# A nanobody interface on a YopX family protein

The target is a YopX family protein from Exiguobacterium, possibly just one domain of it.

Target sequence: MNDISFRAWHNEREWMYEVTSINLKTGTLAIEYDEMSERVPMKDVTLLPFTGLYDTRGRRIYVRDIVECVYEPWDTPTIDQVHMNGGRILYGNCIAAHVFNSHEFVHVIGNALEHPERLNKNKDDEVKRHCGVCHEITLNQDWCDKCLRHSEEMRAEIQRRKAEKQKRREGRSSG

Starting nanobody: DVQLQASGGGSVQAGGSLRLSCVASQNVSNFDWLGWYRQVPGSQRERVALILIGGILYAGSVEGRFTISRDNAKNSIYLQMNNLKPEDSAVYYCRAGDKNDYWGQGTQVTVSS

Co-folded model of the target and the binder:
């Protein structure tokens, strides 16, 4: 990836800006909105890097962007933010690149700083997550029931194959 | 709670048109997404068309032939189906989602050769 880009959330103004330059020597950056440009201290903003990923319209996806996804095997559209954790770019609990490269609908619909209401922001007792396999919304678990069931079916098939292979080996030995 | 009532199915010759309607018991603008799905007996239910926050998505097999729309004043979702083919025969379901997931009753569409 050779494309470097940032957006900046001005913490006191609570407003999202494009970033046109960063001066590390002075600790300042140039921000731009609607043809207006200004230089501000870096300490005044939350800097949001481009992730290297694009949505299906070709729009750059920035850290904390809220992304709406539809993936053909999944029944429910998903909405979650993109974030960095442990050197990885994640979408909910999933590697963002894995989700986005295989989806027919991946659209940025906002940013978590600008539009926190677009995330599932209930402070209720339930924790909504995205299934680590199918990315559908689940409650209080990492995998949805469908993907858990599929995993169990795959395990059973693997065990069936091992059992058949073992019977063939035992038959040869006893013979 | 939320009710969705689908109608407008029926029988039509290949190449014909049908318009499906789905009336919601509350304002359709309150949902995060709205859609139409279809199911042929013995197959999994498949997505046909969705109205999402970020845009509209059509299944590839219906793109250019089907149009999803909504009328907020009538609390209704529509699926205009043109140039119908026998493989479009299915039970069609409307769907709406917010924190919860709501399904309408099916309406049968049958397309004759």
């Amino acid at each position: 990836m050779n494309d470097i880009s940032f957006r900046a959330w001005h913490n006191e103004r609570e407003w999202m800006y494009e970033v046109t330059s960063i001066n590390l020597k002075t600790g300042t950056l140039a921000i731009e909105y609607d043809e207006m440009s200004e230089r501000v201290p870096m300490k005044d903003v939350t800097l949001l890097p481009f992730t290297g990923l694009y949505d299906t319209r070709g729009r750059r996806i920035y850290v904390r962007d809220i992304v709406e996804c539809v993936y053909e095997p999944w029944d429910t559209p998903t909405i979650d933010q993109v974030h960095m954790n442990g050197g990885r770019i994640l979408y909910g609990n999933c590697i963002a690149a894995h989700v986005f490269n295989s989806h027919e609908f991946v659209h940025v619909i906002g940013n978590a700083l600008e539009h926190p209401e677009r995330l599932n922001k209930n402070k209720d007792d339930e924790v909504k997550r995205h299934c680590g396999v199918c990315h559908e919304i689940t409650l209080n678990q990492d995998w949805c029931d469908k993907c858990l069931r599929h995993s169990e079916e795959m395990r059973a098939e693997i065990q069936r194959r091992k059992a058949e292979k073992q019977k063939r080996r035992e038959g040869r030995s006893s013979g | 709670d939320v009710q969705l009532q689908a109608s407008g199915g029926g029988s039509v010759q290949a190449g014909g048109s049908l318009r499906l309607s789905c009336v919601a018991s509350q304002n359709v603008s309150n949902f995060d997404w709205l859609g139409w799905y279809r199911q042929v007996p013995g197959s999994q239910r498949e997505r046909v068309a969705l109205i999402l926050i970020g845009g509209i998505l059509y299944a590839g097999s219906v793109e250019g032939r089907f149009t999803i729309s909504r009328d907020n004043a009538k609390n209704s979702i529509y699926l205009q189906m043109n140039n119908l083919k026998p493989e479009d025969s299915a039970v069609y379901y409307c769907r709406a989602g917010d924190k919860n997931d709501y399904w309408g009753q099916g309406t049968q569409v049958t397309v004759s050769s």

The site combines a strand surface (target E68, V70, F105, H107 and I109), which faces the nanobody's CDR2, with a loop (target W74 to P77), which meets CDR1, CDR3 and the framework. Numbering is sequential along each chain, not by an antibody scheme.

All structures and outcomes here are computed predictions, not assay measurements. Each trial mutates the reference, the best nanobody so far.

## CDR2 and CDR3 at the strands and loop

Trial 1 makes L52V/L57I in CDR2. L52 rests on target E68, V70, P77 and F105, and L57 on V70, E104 and F105. The variant is a much poorer predicted binder, with no reliable pose. Both replacements stay hydrophobic but branch nearer the backbone, so shape may matter here.

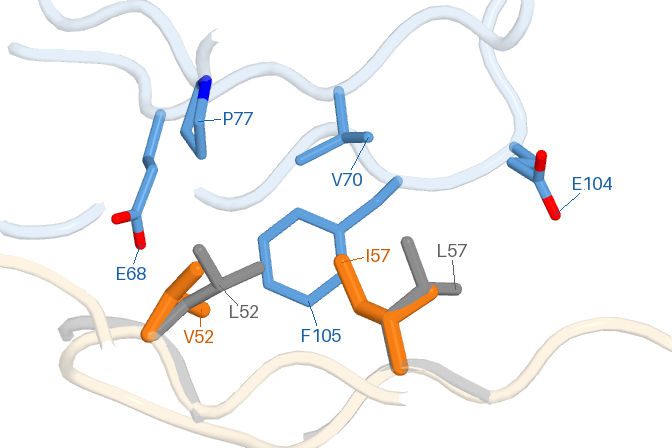
L52V/L57I laid onto the reference pose near target V70, P77 and F105, with old side chains gray, new ones orange and target residues blue. Throughout, dashed lines are the polar contacts of just the one model drawn; some don't hold up in repeat predictions, and the text doesn't count them.

Trial 2 makes R95A in CDR3, where the arginine hydrogen-bonds to target T76 and the backbone of D75. This is a better predicted binder and becomes the reference. A95 has no lasting contact, but the pose shifts: binder D32 reaches target I79, binder L50 meets P77, and binder D101 hydrogen-bonds to T76. Removing the long side chain probably lets the loop settle more favorably.

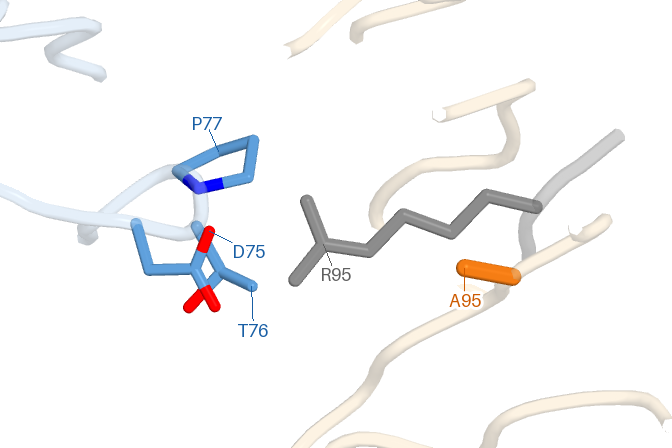
R95A beside target D75, T76 and P77.

Trial 3 tests L52E/G54S. L52 covers target E68, V70, P77 and F105, while the G54 backbone hydrogen-bonds to E68 and H107. A far poorer predicted binder results, and no dependable pose emerges. A carboxylate on a largely nonpolar patch, next to target E68, is a plausible cause.

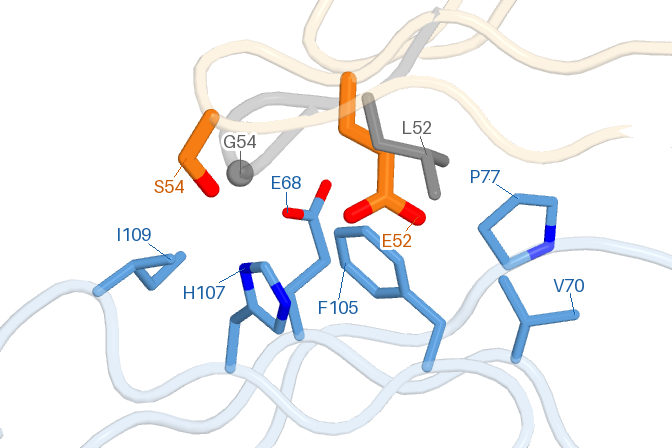
L52E/G54S laid onto the reference pose near target E68, V70, F105 and H107.

Trial 4 makes K99S in CDR3, whose lysine only grazes target N120. The variant is a comparable predicted binder, so the reference stays. S99 touches target K121 and hydrogen-bonds to its backbone, but this peripheral contact seems to add little.

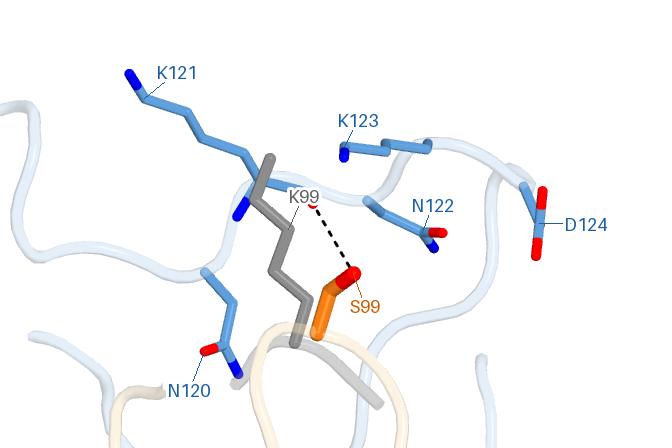
K99S near target N120 and K121.

Trial 5 combines L50G/L52M. Both leucines lie against target P77, and L52 also against E68, V70 and F105. The pair gives a much poorer predicted binder that lacks a credible pose. Glycine may leave a cavity, and flexible methionine may fill the patch less well than leucine.

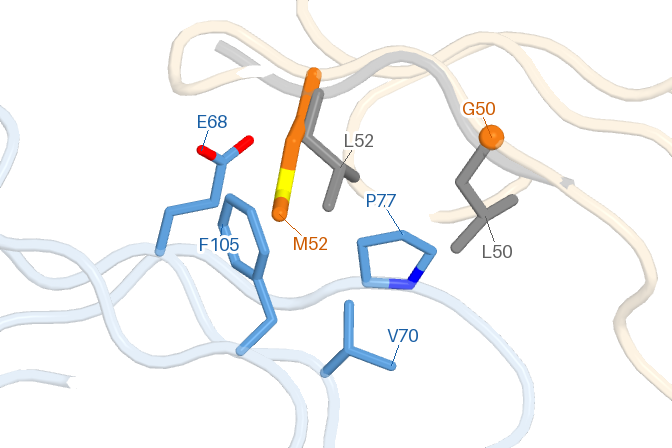
L50G/L52M laid onto the reference pose near target V70, P77 and F105.

Trial 6 pairs G54S/D98K. G54 bonds through its backbone to target E68 and H107, and D98 in CDR3 has no persistent partner. The result is a better predicted binder, and both mutations enter the reference. S54 keeps the backbone bond to E68, adds side-chain hydrogen bonds to E68 and H107, and packs against H107. The K98 backbone bonds to target N120, and binder Y37 now presses on D75. A small hydroxyl plausibly suits the acid and histidine, though either mutation could supply the gain.

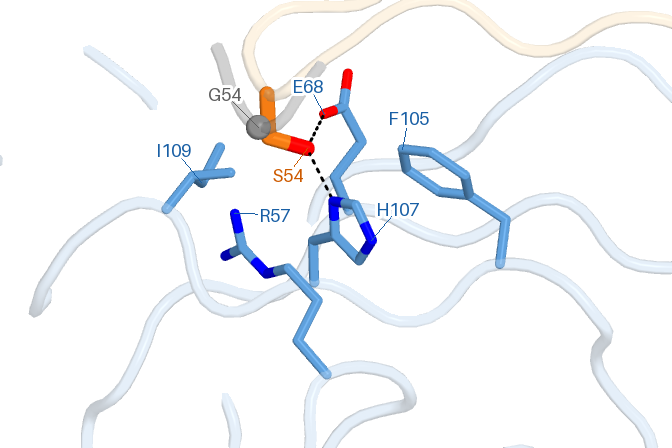
G54S beside target E68 and H107.

## The CDR2 turn and its neighbors

Trial 7 makes I53T/S54G. I53 touches target E68, I79 and I109, and S54 hydrogen-bonds to E68 and H107. This variant is a far poorer predicted binder. The backbone bonds to E68 survive, but T53 packs only against I109 and the serine hydroxyl is gone; binder K99 picks up target N122. Lost hydrophobic cover and lost side-chain bonds probably both cost something.

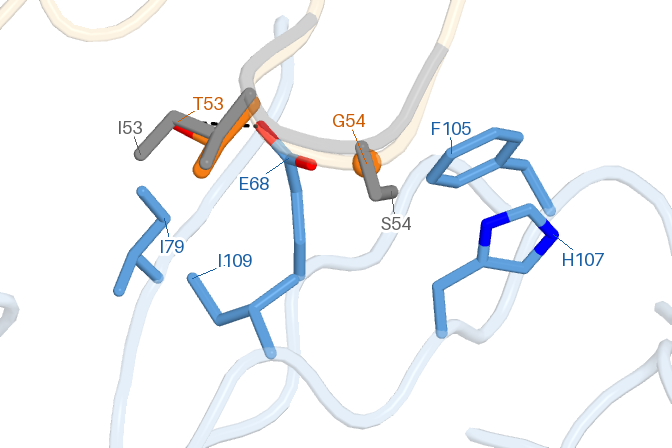
I53T/S54G near target E68, I79, H107 and I109, with the reference laid onto the new pose.

Trial 8 tries L50V/S54H, replacing the leucine on target P77 and the serine between E68 and H107. The variant is a much poorer predicted binder and cannot be placed with confidence. Histidine may crowd the serine's niche, while valine may fall short of the proline.

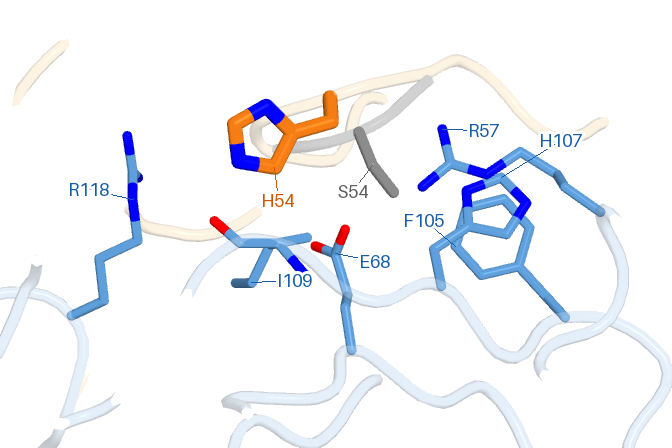
S54H laid onto the reference pose near target E68 and H107.

Trial 9 makes I53L, at the side chain touching target E68, I79 and I109. It is about as good a predicted binder as the reference and is not kept. L53 retains the backbone bond and the contacts with E68 and I79, but leaves I109. Binder R47 gains a bond to the backbone of target E72, while binder Y37 stops packing against D75. Similar hydrophobic bulk appears sufficient here.

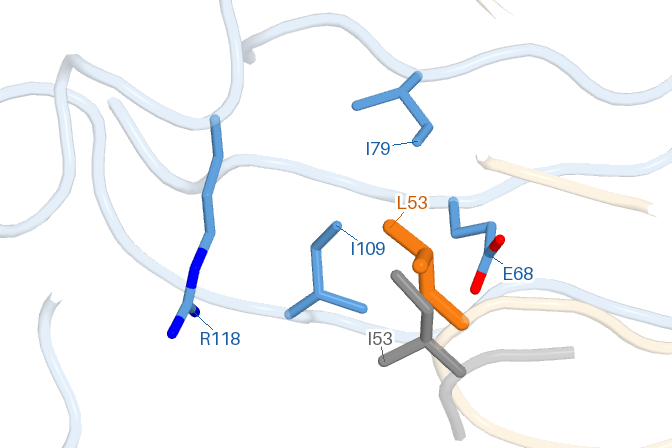
I53L among target E68, I79 and I109.

## CDR1 and CDR2 around target P77 and I79

Trial 10 combines W33F/S54D. W33 in CDR1 lies on target T76 and P77, and S54 bonds to E68 and H107. Out comes a far poorer predicted binder, without a trustworthy pose. Aspartate beside target E68 likely brings repulsion, though the smaller ring at 33 may contribute.

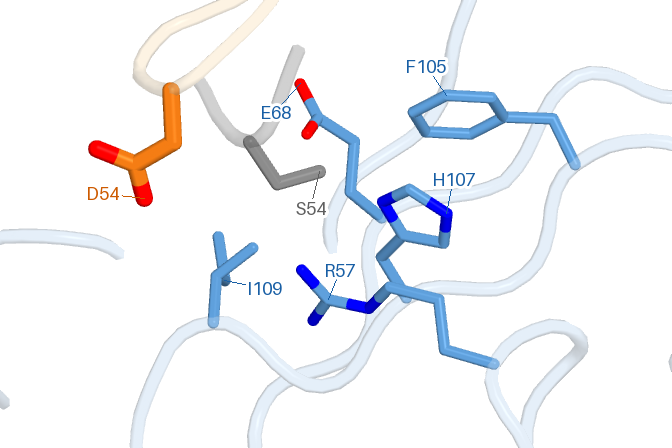
S54D laid onto the reference pose near target R57, E68 and H107.

Trial 11 makes D32P/S54D. D32 touches target I79, and S54 again starts against E68 and H107. This too is a much poorer predicted binder with no convincing pose. The shared aspartate strengthens the case for a charge clash, but proline could also distort CDR1.

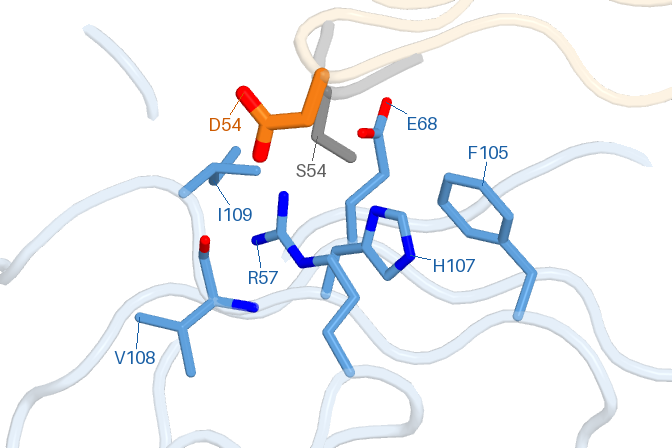
S54D laid onto the reference pose near target E68, H107 and I109.

Trial 12 tests L50Y, at the leucine resting on target P77. The variant is a far poorer predicted binder. Yet Y50 keeps P77, reaches V70 and hydrogen-bonds to the backbone of target D75. These contacts do not explain the loss; the ring may simply fit less comfortably than leucine.

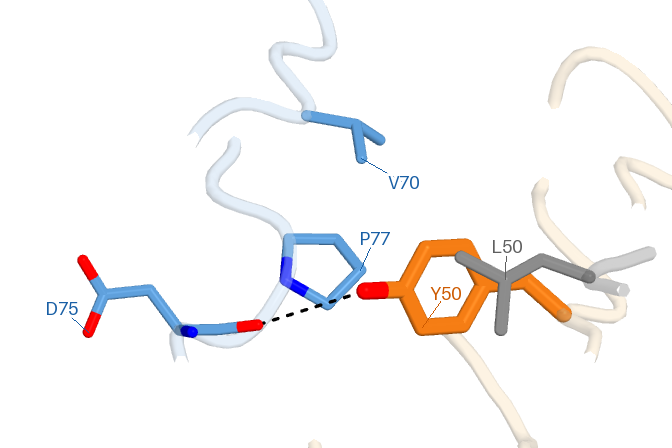
L50Y beside target V70, D75 and P77.

Trial 13 makes W33Y, at the ring covering target T76 and P77. It yields an essentially equal predicted binder, and tryptophan stays. Y33 covers the same residues, suggesting that an aromatic face is enough and the indole is not required.

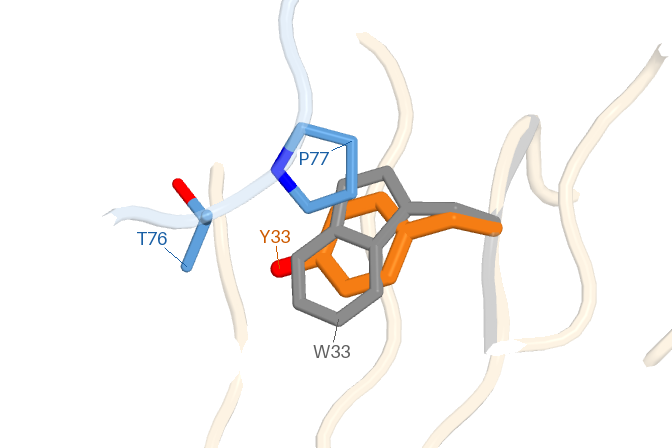
W33Y at target T76 and P77, with the reference laid onto the new pose.

Trial 14 pairs D32E/L52N. D32 meets target I79, and L52 now sits on E68, P77 and F105. The combination is a much poorer predicted binder, with no settled pose. A polar amide probably suits the proline and phenylalanine badly, although the longer acid at 32 is not tested alone.

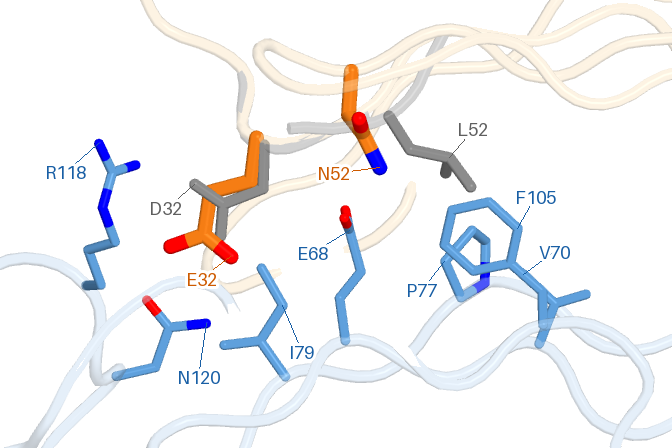
D32E/L52N laid onto the reference pose near target P77, I79 and F105.

Trial 15 makes I53S/S54R. I53 lies against target E68, I79 and I109, and S54 bonds to E68 and H107. The variant ranks as a far poorer predicted binder, and its placement is uncertain. Serine gives up hydrophobic cover, and arginine may be too large despite a charge that complements E68.

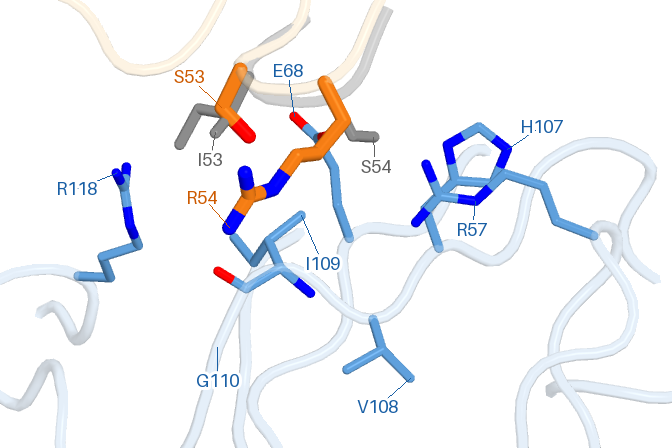
I53S/S54R laid onto the reference pose near target R57, E68, H107 and I109.

## The rim of the site

Trial 16 tests K99S/N100Y in CDR3. K99 brushes target N120, and N100 has no stable contact. This is a better predicted binder, and both mutations are carried forward. Y100 packs against target E126, while S99 only skims N120 and E126. Binder D101 gains a salt bridge with target K128, and framework E46 reaches target P73. The tyrosine plausibly extends the interface, since K99S alone changed little, but that trial used an earlier reference and does not settle the credit.

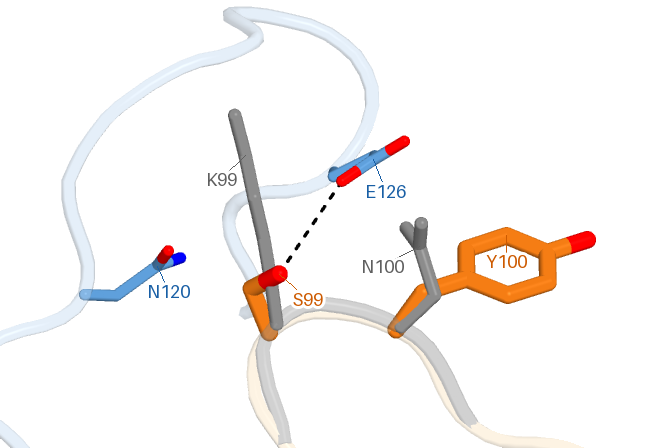
K99S/N100Y near target N120 and E126, with the previous reference laid onto the new pose.

Trial 17 makes D32Y, at the aspartate touching target I79. The change gives a poorer predicted binder and is dropped. Y32 keeps I79, reaches target R118 and hydrogen-bonds to the backbone of E117, while binder S99 bonds to N120. The added contacts leave the decline unexplained.

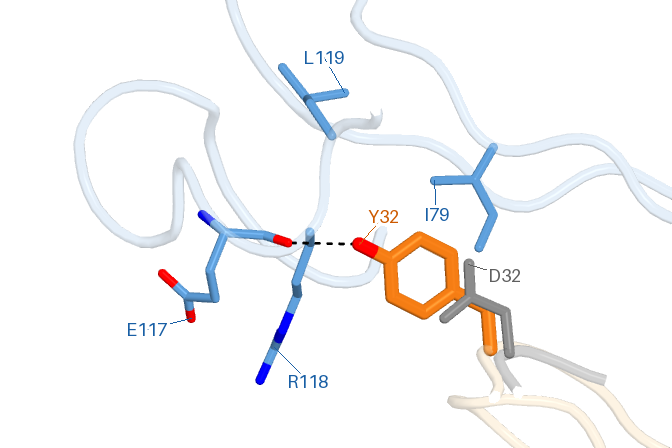
D32Y near target I79, E117 and R118.

## What the target wants

The best design comes from trial 16 and carries G54S/R95A/D98K/K99S/N100Y. It is a far better predicted binder than the start, with a confidently modelled interface.

Best nanobody: DVQLQASGGGSVQAGGSLRLSCVASQNVSNFDWLGWYRQVPGSQRERVALILISGILYAGSVEGRFTISRDNAKNSIYLQMNNLKPEDSAVYYCAAGKSYDYWGQGTQVTVSS

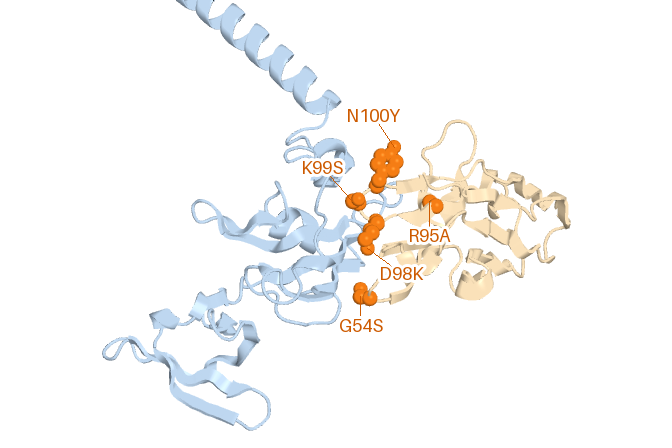
The whole complex, with the target pale blue, the nanobody pale orange and side chains that differ from the start as orange spheres.

On the strands, the predictions favor a closely fitted, hydrophobic CDR2. Binder L52 covers target P77 and F105, binder L57 covers V70 and F105, and position 53 takes isoleucine or leucine while its backbone bonds to E68. Position 54 appears to want a small hydrogen-bonding side chain, serine, for target E68 and H107.

At the target's P73 to P77 loop, they favor tryptophan or tyrosine at binder position 33, leucine at 50 and alanine over arginine at 95. Framework Y37, Q44, E46, R47 and W103 also line this loop, though none is varied. In CDR3, the favored design sets Y100 against target E126 and D101 against T76 and K128.

The predictions disfavor tyrosine at binder positions 32 and 50, despite its extra contacts. They also argue against replacing L52, shortening L50, putting small polar residues at 53, or putting acidic or bulky ones at 54, although these warnings rest on paired mutations.